# Fitting a minibinder to a helical site on a putative glutathione S-transferase

A surface that mixes nonpolar patches with charged groups poses a problem for a binder. Covering leucines and aromatic rings frees ordered water, but covering a charge costs energy unless a partner replaces the water it loses. A largely helical site on a putative glutathione S-transferase from Alphaproteobacteria posed this problem for an 89-residue minibinder. Structures and effects alike were computed, with nothing measured in a laboratory.

Target sequence: MEVRRLLDWFLVKFNSEVTEYLVTEKIDKRFMPSAAGGGPPDMNAIRAARTNVRYHLQYVGYLIGQRRWLAGNDLTYADLAAAAHLSCVDYLGDVPWDEDEMAKDWYARVKSRPSFRALLADRAPGMPAAAHYADLDF

Starting binder: MEDIEEVVEEVKELLERVKERLEEKRKENGYFTAKDFIGYRSILAFLNASDTDDKEDLIEFIEALVMIFRVFGMDEEADELEEILEKLR

A model of the two together, with the target as the first chain:
């Protein structure tokens, strides 16, 4: 069950090692009052998450080097879930796409689908997306 | 034997309900929390991918949604999806 394994990977492992930390530190802490935990980000947490995103990006690149899509020859819900999670990190400008061309090419394919358009149009109030976020040829 | 088209519509209606609830929450709060930001984007990606006439594809789709809803704390919706899933099996 490669689709289920990859879903678990991105929904649990990638989320806990990367996405939740970066969004909490860069978005939540920006809008929360200080009594509730708002304030300046924890830069150690951000640095650790950025290190972890490289590891996960290399894993995506490794899989795509052997497969047309993450779970095999066809687009699956594993690709959609992975791309949705990566889009959160990409929104913040924290995915180092230049470090893995295979992963970048895969994301460009998912990003160009009509079903991804609403996600690319979404904007967090007061927090602009990275310049390339919605660009299909980034 | 369940009508696949009726099940697809039931799942779509659930996804639209959750999407609207999150949009109302953002409007009230002025921002998404991290969990809601990630969950909302997952729902958007899946909402337009919900059309299928294949039973096995529909089962996989619902199983993925159960995992998503559990991770993001939407246990009532995940329970609802599991009930639908048992009807297909």
């Amino acid at each position: 069950m490669e689709v289920r394994r990859l879903l678990d990977w991105f929904l649990v492992k990638f989320n806990s090692e990367v996405t939740e930390y970066l969004v909490t530190e860069k978005i939540d802490k920006r809008f929360m009052p200080s009594a509730a935990g708002g304030g300046p980000p924890d830069m150690n947490a951000i640095r650790a998450a950025r290190t972890n995103v490289r590891y996960h990006l290399q894993y995506v690149g490794y899989l795509i080097g052997q497969r047309r899509w993450l779970a095999g020859n066809d687009l699956t819900y594993a690709d959609l879930a992975a791309a949705a999670h990566l889009s959160c990190v990409d929104y913040l400008g924290d995915v180092p796409w230049d470090e893995d061309e295979m992963a970048k090419d895969w994301y460009a394919r998912v990003k160009s689908r009509p079903s991804f358009r609403a996600l690319l149009a979404d904007r967090a109030p007061g927090m602009p997306a990275a310049a390339h976020y919605a660009d299909l040829d980034f | 034997m369940e009508d696949i088209e009726e099940v697809v519509e039931e799942v779509k209606e659930l996804l639209e309900r959750v999407k609207e609830r999150l949009e109302e929450k953002r409007k009230e709060n002025g921002y998404f929390t991290a969990k809601d930001f990630i969950g909302y984007r997952s729902i958007l990606a899946f909402l337009n991918a919900s059309d299928t006439d294949d039973k096995e594809d529909l089962i996989e789709f619902i199983e993925a949604l159960v995992m998503i809803f559990r991770v993001f704390g939407m246990d009532e919706e995940a329970d609802e999806l599991e009930e639908i899933l048992e009807k297909l099996r």

Initially, the binder's second helix ran from A34, beside target V23 and D28, to F46, beside target Y77, L80 and A81. Its third helix lay along target L7, L11 and Y77, while binder R26 and R41 formed salt bridges with target D122. Each candidate was made from, and compared with, the best design so far. All mutations were in the binder.

## L44→F + F46→H + V71→S

The first candidate, L44→F + F46→H + V71→S, gave a predicted loss. In the second helix, L44 had rested on target A118 and L119, whereas F44 only grazed L119. The more polar H46 kept target Y77 and L80 but lost A81. In the third helix, S71 still met target L11. Poorer nonpolar packing was a plausible cause, and the starting design was retained.

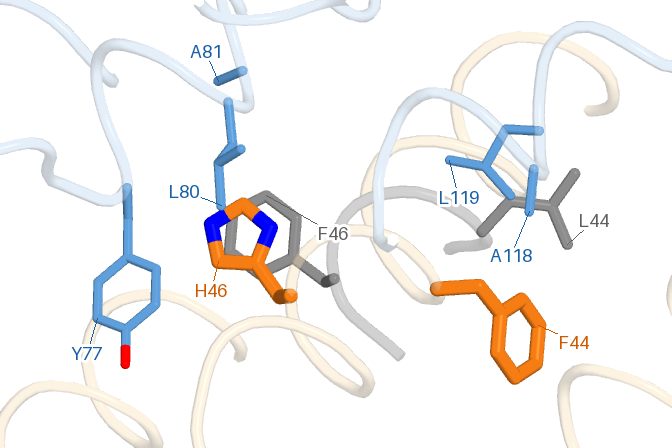
F46→H and L44→F are shown with old side chains in gray, new ones in orange, and target Y77, L80, A81, A118 and L119 in blue. These views use one predicted model apiece and draw its polar contacts as dashes; the description keeps to bonds found in a majority of the models.

## L44→F + A64→S

Pairing L44→F with A64→S was predicted to weaken binding greatly. F44 touched target L119 but again missed A118, and S64, in the third helix, exchanged target L7 for Y77. Binder R26 also lost its salt bridge to target D122 and its hydrogen bond to the R123 backbone, suggesting that the disturbance spread. The pair was discarded.

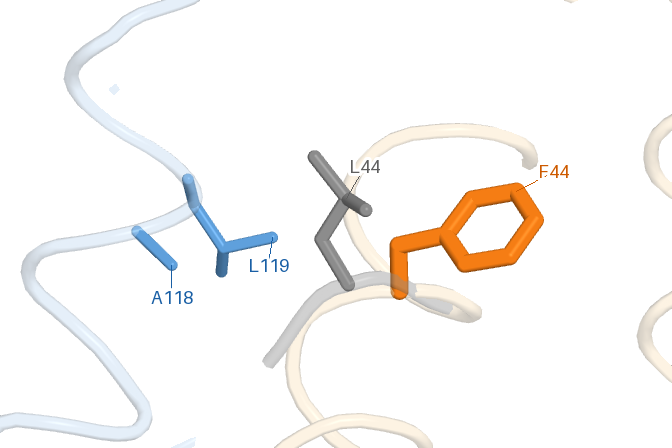
L44→F is shown beside target A118 and L119.

## T33→P + M67→R

T33→P + M67→R left predicted binding about the same. Loop position 33 merely brushed target D28 with either side chain. In the third helix, M67 had lain against target R4, L7, D8 and L11; R67 kept the leucines and formed a salt bridge with D8. Binder F37, however, lost target Y91. Neither mutation was carried forward.

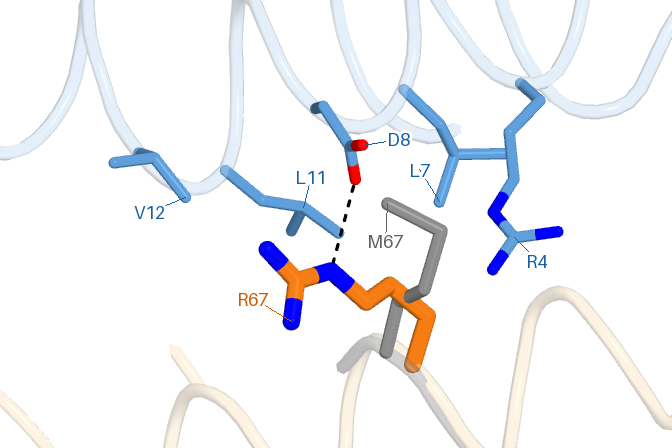
M67→R is shown with target R4, L7, D8, L11 and V12.

## A45→I + F61→L

A predicted gain followed from A45→I + F61→L. The methyl group of A45, in the second helix, had reached only target F116, whereas isoleucine also reached L80, S115 and L119. In the third helix, L61 preserved the contact that F61 had made with target Y77. Filling spare nonpolar space at 45 seemed the likelier explanation, though the mutations were not separated. Both were kept.

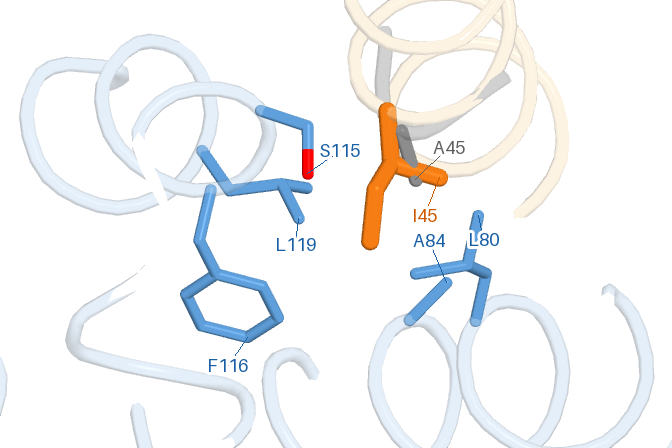
A45→I is shown among target L80, A84, S115, F116 and L119.

## R41→F + I68→W + V71→I

The combination R41→F + I68→W + V71→I produced a large predicted loss, and the binder could no longer be placed with confidence. R41 had hydrogen-bonded to target S87 and Y133 and paired with D122, none of which phenylalanine could do. I68 and V71 had both touched target L11, where larger side chains might have caused crowding. All were dropped.

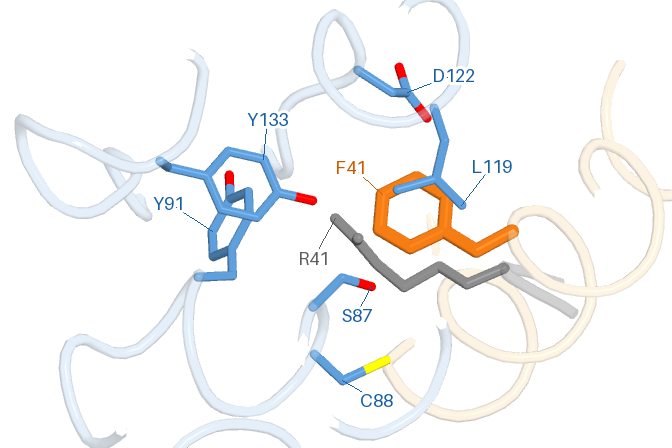
R41→F is shown with target S87, C88, Y91, L119, D122 and Y133.

## A34→P + L44→S + L61→N

Predicted binding weakened sharply with A34→P + L44→S + L61→N. Proline has no backbone NH, and P34 lost the backbone hydrogen bond that alanine had made to target D28. S44 gave up target A118 and scarcely reached S115, while N61 set a polar amide against target Y77. Any of these could have contributed, and none was retained.

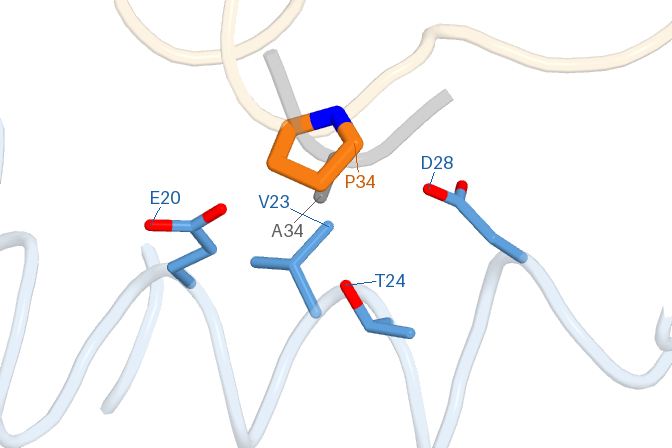
A34→P is shown near target E20, V23, T24 and D28.

## F32→V + R41→F

F32→V + R41→F also brought a large predicted loss, with no reliable placement of the binder. Loop residue F32 had only skimmed target I27 and D28, so suspicion fell on the removal of R41's polar contacts, a change shared with the earlier unplaced candidate. An effect on the loop's shape remained possible. The pair was set aside.

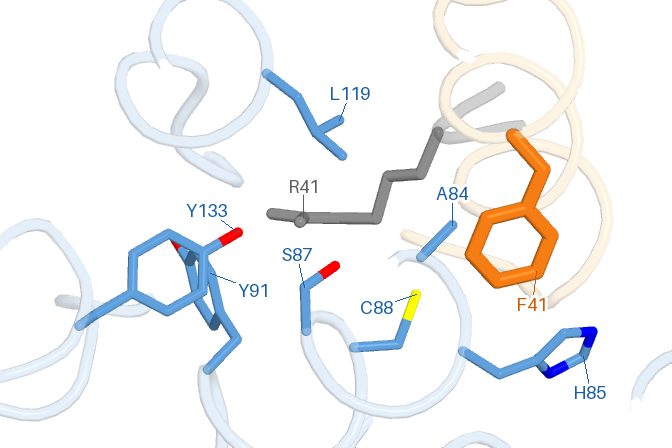
R41→F is shown among target A84, H85, S87, C88, Y91, L119 and Y133.

## S42→H + A64→T

S42→H + A64→T was predicted to strengthen binding. In the second helix, S42 had hardly reached target A84; histidine lay against A81, A84 and H85 and hydrogen-bonded to H85. T64 kept target L7 and added Y77. Threonine has a methyl group that the earlier serine lacked, which may have helped it span both. The two mutations joined the best design so far.

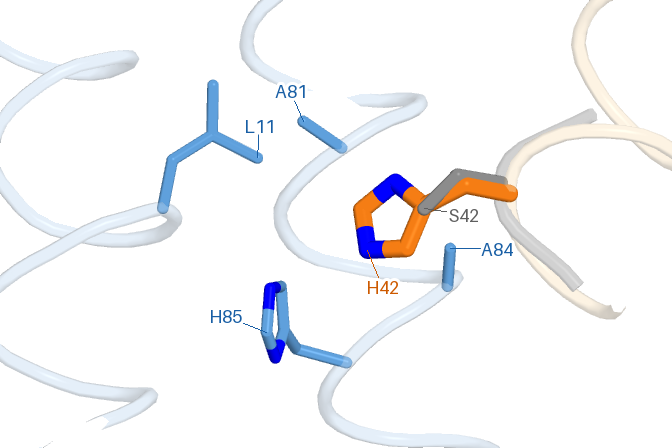
S42→H is shown with target L11, A81, A84 and H85.

## R41→H + V71→F

The candidate carrying R41→H + V71→F gave a predicted gain. H41 surrendered arginine's bonds to target D122 and Y133, but hydrogen-bonded to S87 and stayed against C88 and L119. F71 settled on target L11 and N15, which valine had by then only grazed, and binder F37 gained target M127. The salt bridge at 41 thus appeared dispensable, at least with this partner mutation. Both were adopted.

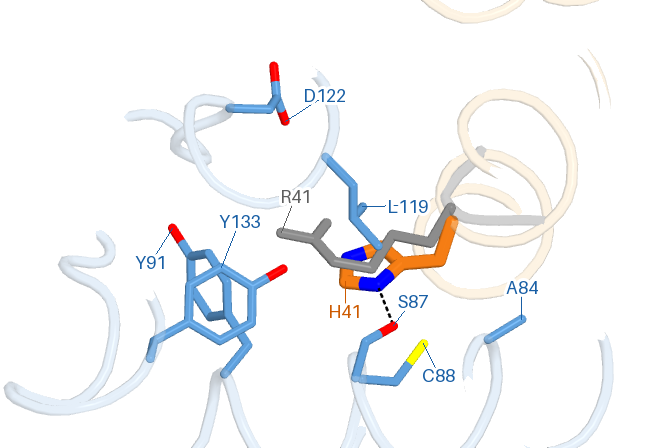
R41→H is shown with target A84, S87, C88, Y91, L119, D122 and Y133.

## R26→H + F46→W + F71→L

A large predicted loss accompanied R26→H + F46→W + F71→L. In the first helix, H26 still touched target P125 but lost the binder's remaining salt bridge to D122. W46 met the same target residues as phenylalanine, so its bulk reached nothing new, and L71 traded target N15 for V12. The missing charge pair was one plausible cause. The candidate was rejected.

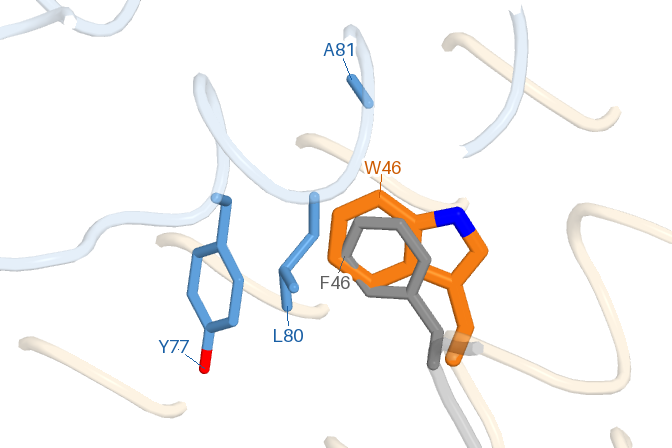
F46→W is shown against target Y77, L80 and A81.

## H41→F + N48→Q

H41→F + N48→Q was predicted to weaken binding. F41 extended its contacts to target Y91 and Y133 but could not keep the hydrogen bond to S87. Farther along the second helix, Q48 touched target S115 as asparagine had. Together with the earlier F41 candidates, this suggested that extra packing did not replace polar bonding here. H41 and N48 stayed.

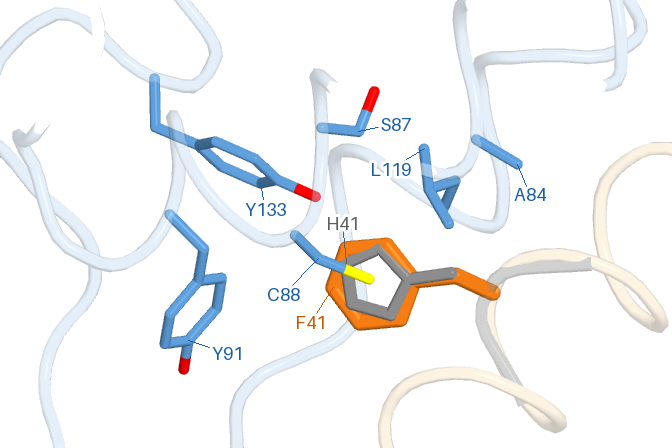
H41→F is shown among target A84, S87, C88, Y91, L119 and Y133.

## H41→E + F46→W

With H41→E + F46→W, the predicted loss was large. Glutamate lost the hydrogen bond to target S87 and brought a negative charge close to D122, where repulsion was likely. W46 kept target Y77 and L80 but lost A81. Because tryptophan had also appeared in an earlier loss, the charge could not take all the blame. Neither was kept.

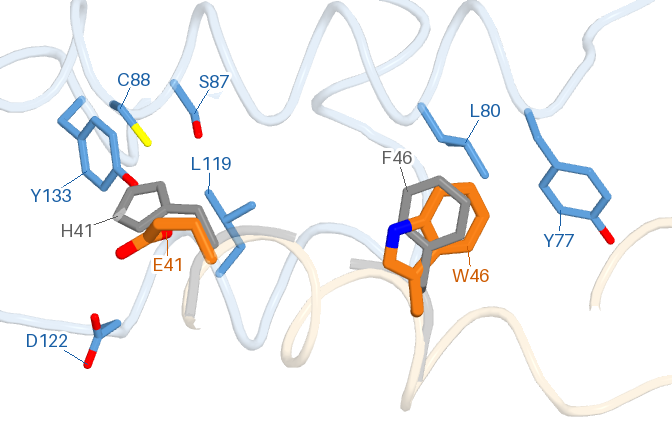
H41→E and F46→W are shown with target Y77, L80, S87, C88, L119, D122 and Y133.

## L44→V + E63→M

L44→V + E63→M made little predicted difference. Valine held leucine's contact with target L119 and added A118, while position 63, in the third helix, remained at the fringe of target R4. Position 44 seemed to tolerate another aliphatic side chain, whereas phenylalanine and serine had accompanied losses. The best design so far was unchanged.

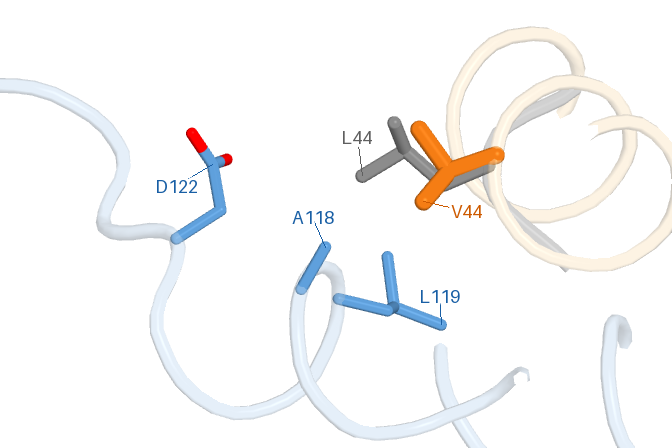
L44→V is shown near target A118, L119 and D122.

## E60→Y + T64→W

E60→Y + T64→W was predicted to weaken binding substantially. Both third-helix positions lost target Y77: Y60 only brushed M1, and W64 lay on L7 and A81. Binder D57 also lost its hydrogen bond to target Y77, and binder M67 and I68 lost target L7 and L11, respectively. The large rings may have wedged the helix away, and both were discarded.

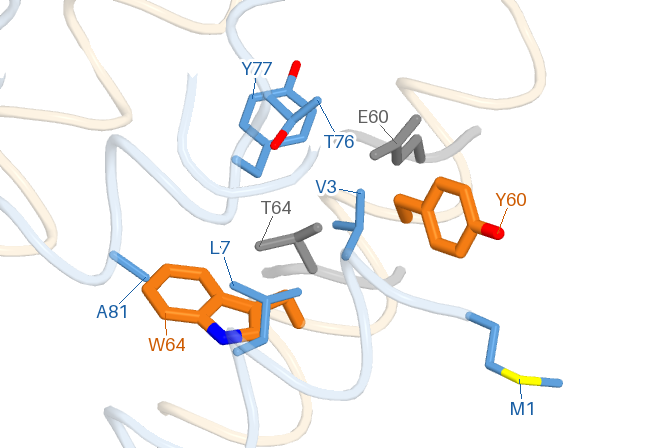
T64→W and E60→Y are shown with target M1, V3, L7, T76, Y77 and A81.

## G30→A + A34→S + A49→P

The outcome of G30→A + A34→S + A49→P was a predicted loss. S34 kept its backbone bond to target D28 and added a side-chain hydrogen bond. A30 and P49 lost the faint target contacts of their predecessors, and binder F46 lost target A81. Replacing a flexible loop glycine or putting proline in a helix may have outweighed the new bond. None was carried forward.

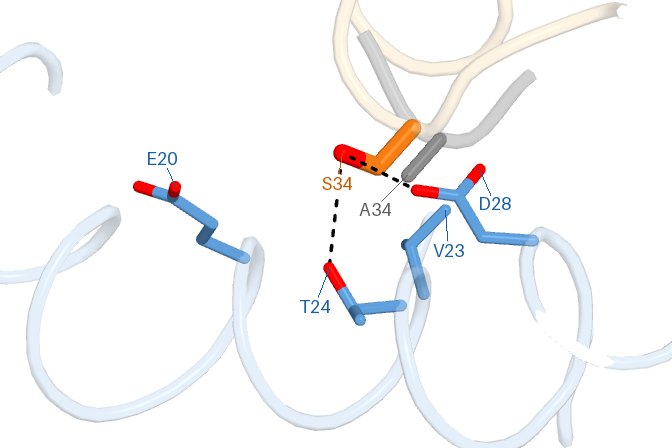
A34→S is shown with target E20, V23, T24 and D28.

## F32→L + N48→P + M67→R

F32→L + N48→P + M67→R yielded a predicted gain. L32 remained peripheral, and P48 kept target S115. R67 formed a salt bridge with target D8, though it lost L11 and approached the like-charged R4. Binder L44 gained target D122, and I45 gained target A83. Since M67→R had earlier appeared in a neutral candidate, the salt bridge alone did not clearly explain the gain. All were kept.

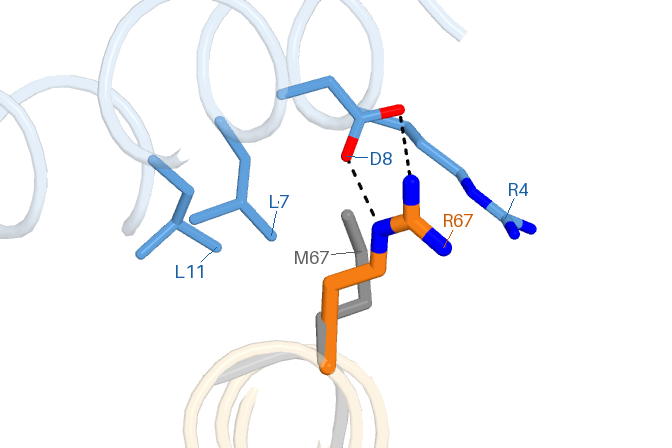
M67→R is shown with target R4, L7, D8 and L11.

## V66→I + E83→R

Predicted binding was essentially unchanged by V66→I + E83→R. These positions, in the third and fourth helices, made no lasting target contact before or after mutation, which probably explained why even a charge reversal mattered so little. The pair was not adopted.

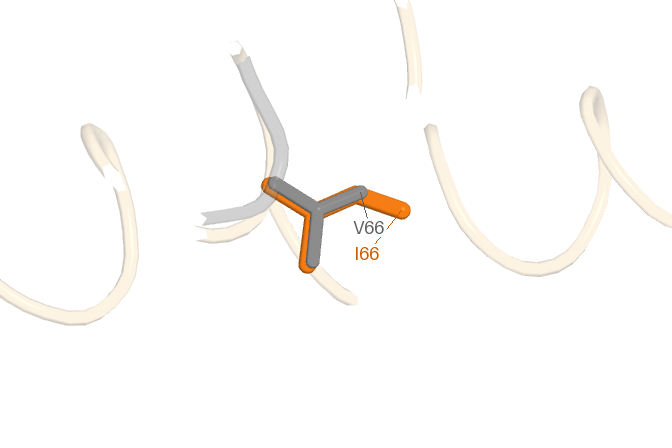
V66→I is shown, with no target residue close enough to be drawn.

## K35→R + L58→A

K35→R + L58→A had no clear predicted effect. In the second helix, R35 formed a salt bridge with target E20 where lysine had made no persistent contact. Position 58 stayed off the interface. An exposed ion pair competes with water and may have added little. Neither mutation was retained.

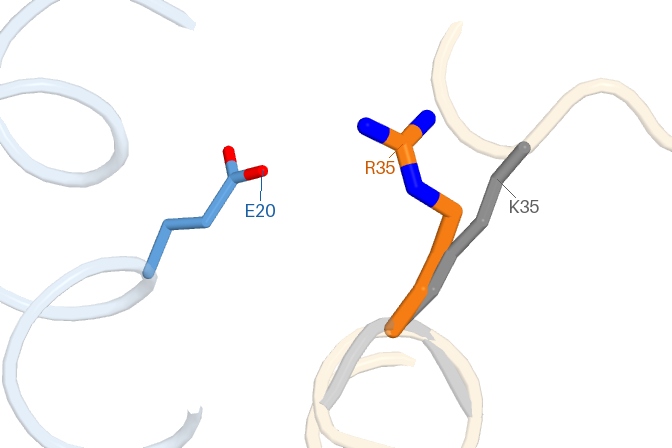
K35→R is shown with target E20.

## The final design

The best design overall carried F32→L + R41→H + S42→H + A45→I + N48→P + F61→L + A64→T + M67→R + V71→F. Its interface was confidently modelled, and it represented a large predicted gain over the start.

Final binder: MEDIEEVVEEVKELLERVKERLEEKRKENGYLTAKDFIGYHHILIFLPASDTDDKEDLIELIETLVRIFRFFGMDEEADELEEILEKLR

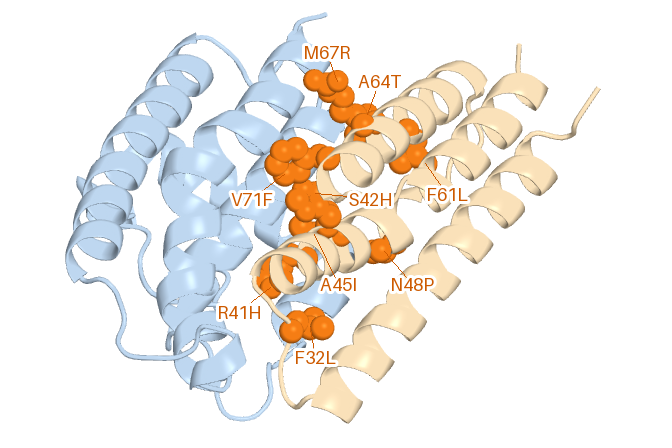
The final complex is shown with the target in pale blue, the binder in pale orange, and side chains that differ from the start as orange spheres.

## What the target wanted from a binder

Because mutations always came in groups, these preferences were inferences. Along the binder's second helix, the predictions favored nonpolar packing: F37 on target V23, I27, C88, Y91 and M127; I38 on target T19 and C88; leucine or valine at 44 on target L119; I45 on target L80, F116 and L119; and F46 on target Y77, L80 and A81. They favored histidines at 41 and 42, beside target S87 and H85, and the preservation of R26's salt bridge to target D122 and A34's backbone bond to target D28.

Along the third helix, they favored D57, E60, L61 and a compact T64 around target Y77, with I68 and F71 covering target L11. R67 suited target D8, without a clear benefit of its own.

The predictions disfavored candidates with phenylalanine or glutamate at 41, phenylalanine or serine at 44, histidine or tryptophan at 46, proline at 34, or large rings at 60 and 64 together. Added bulk accompanied predicted gains where a small side chain had apparently left room and the surrounding contacts largely survived.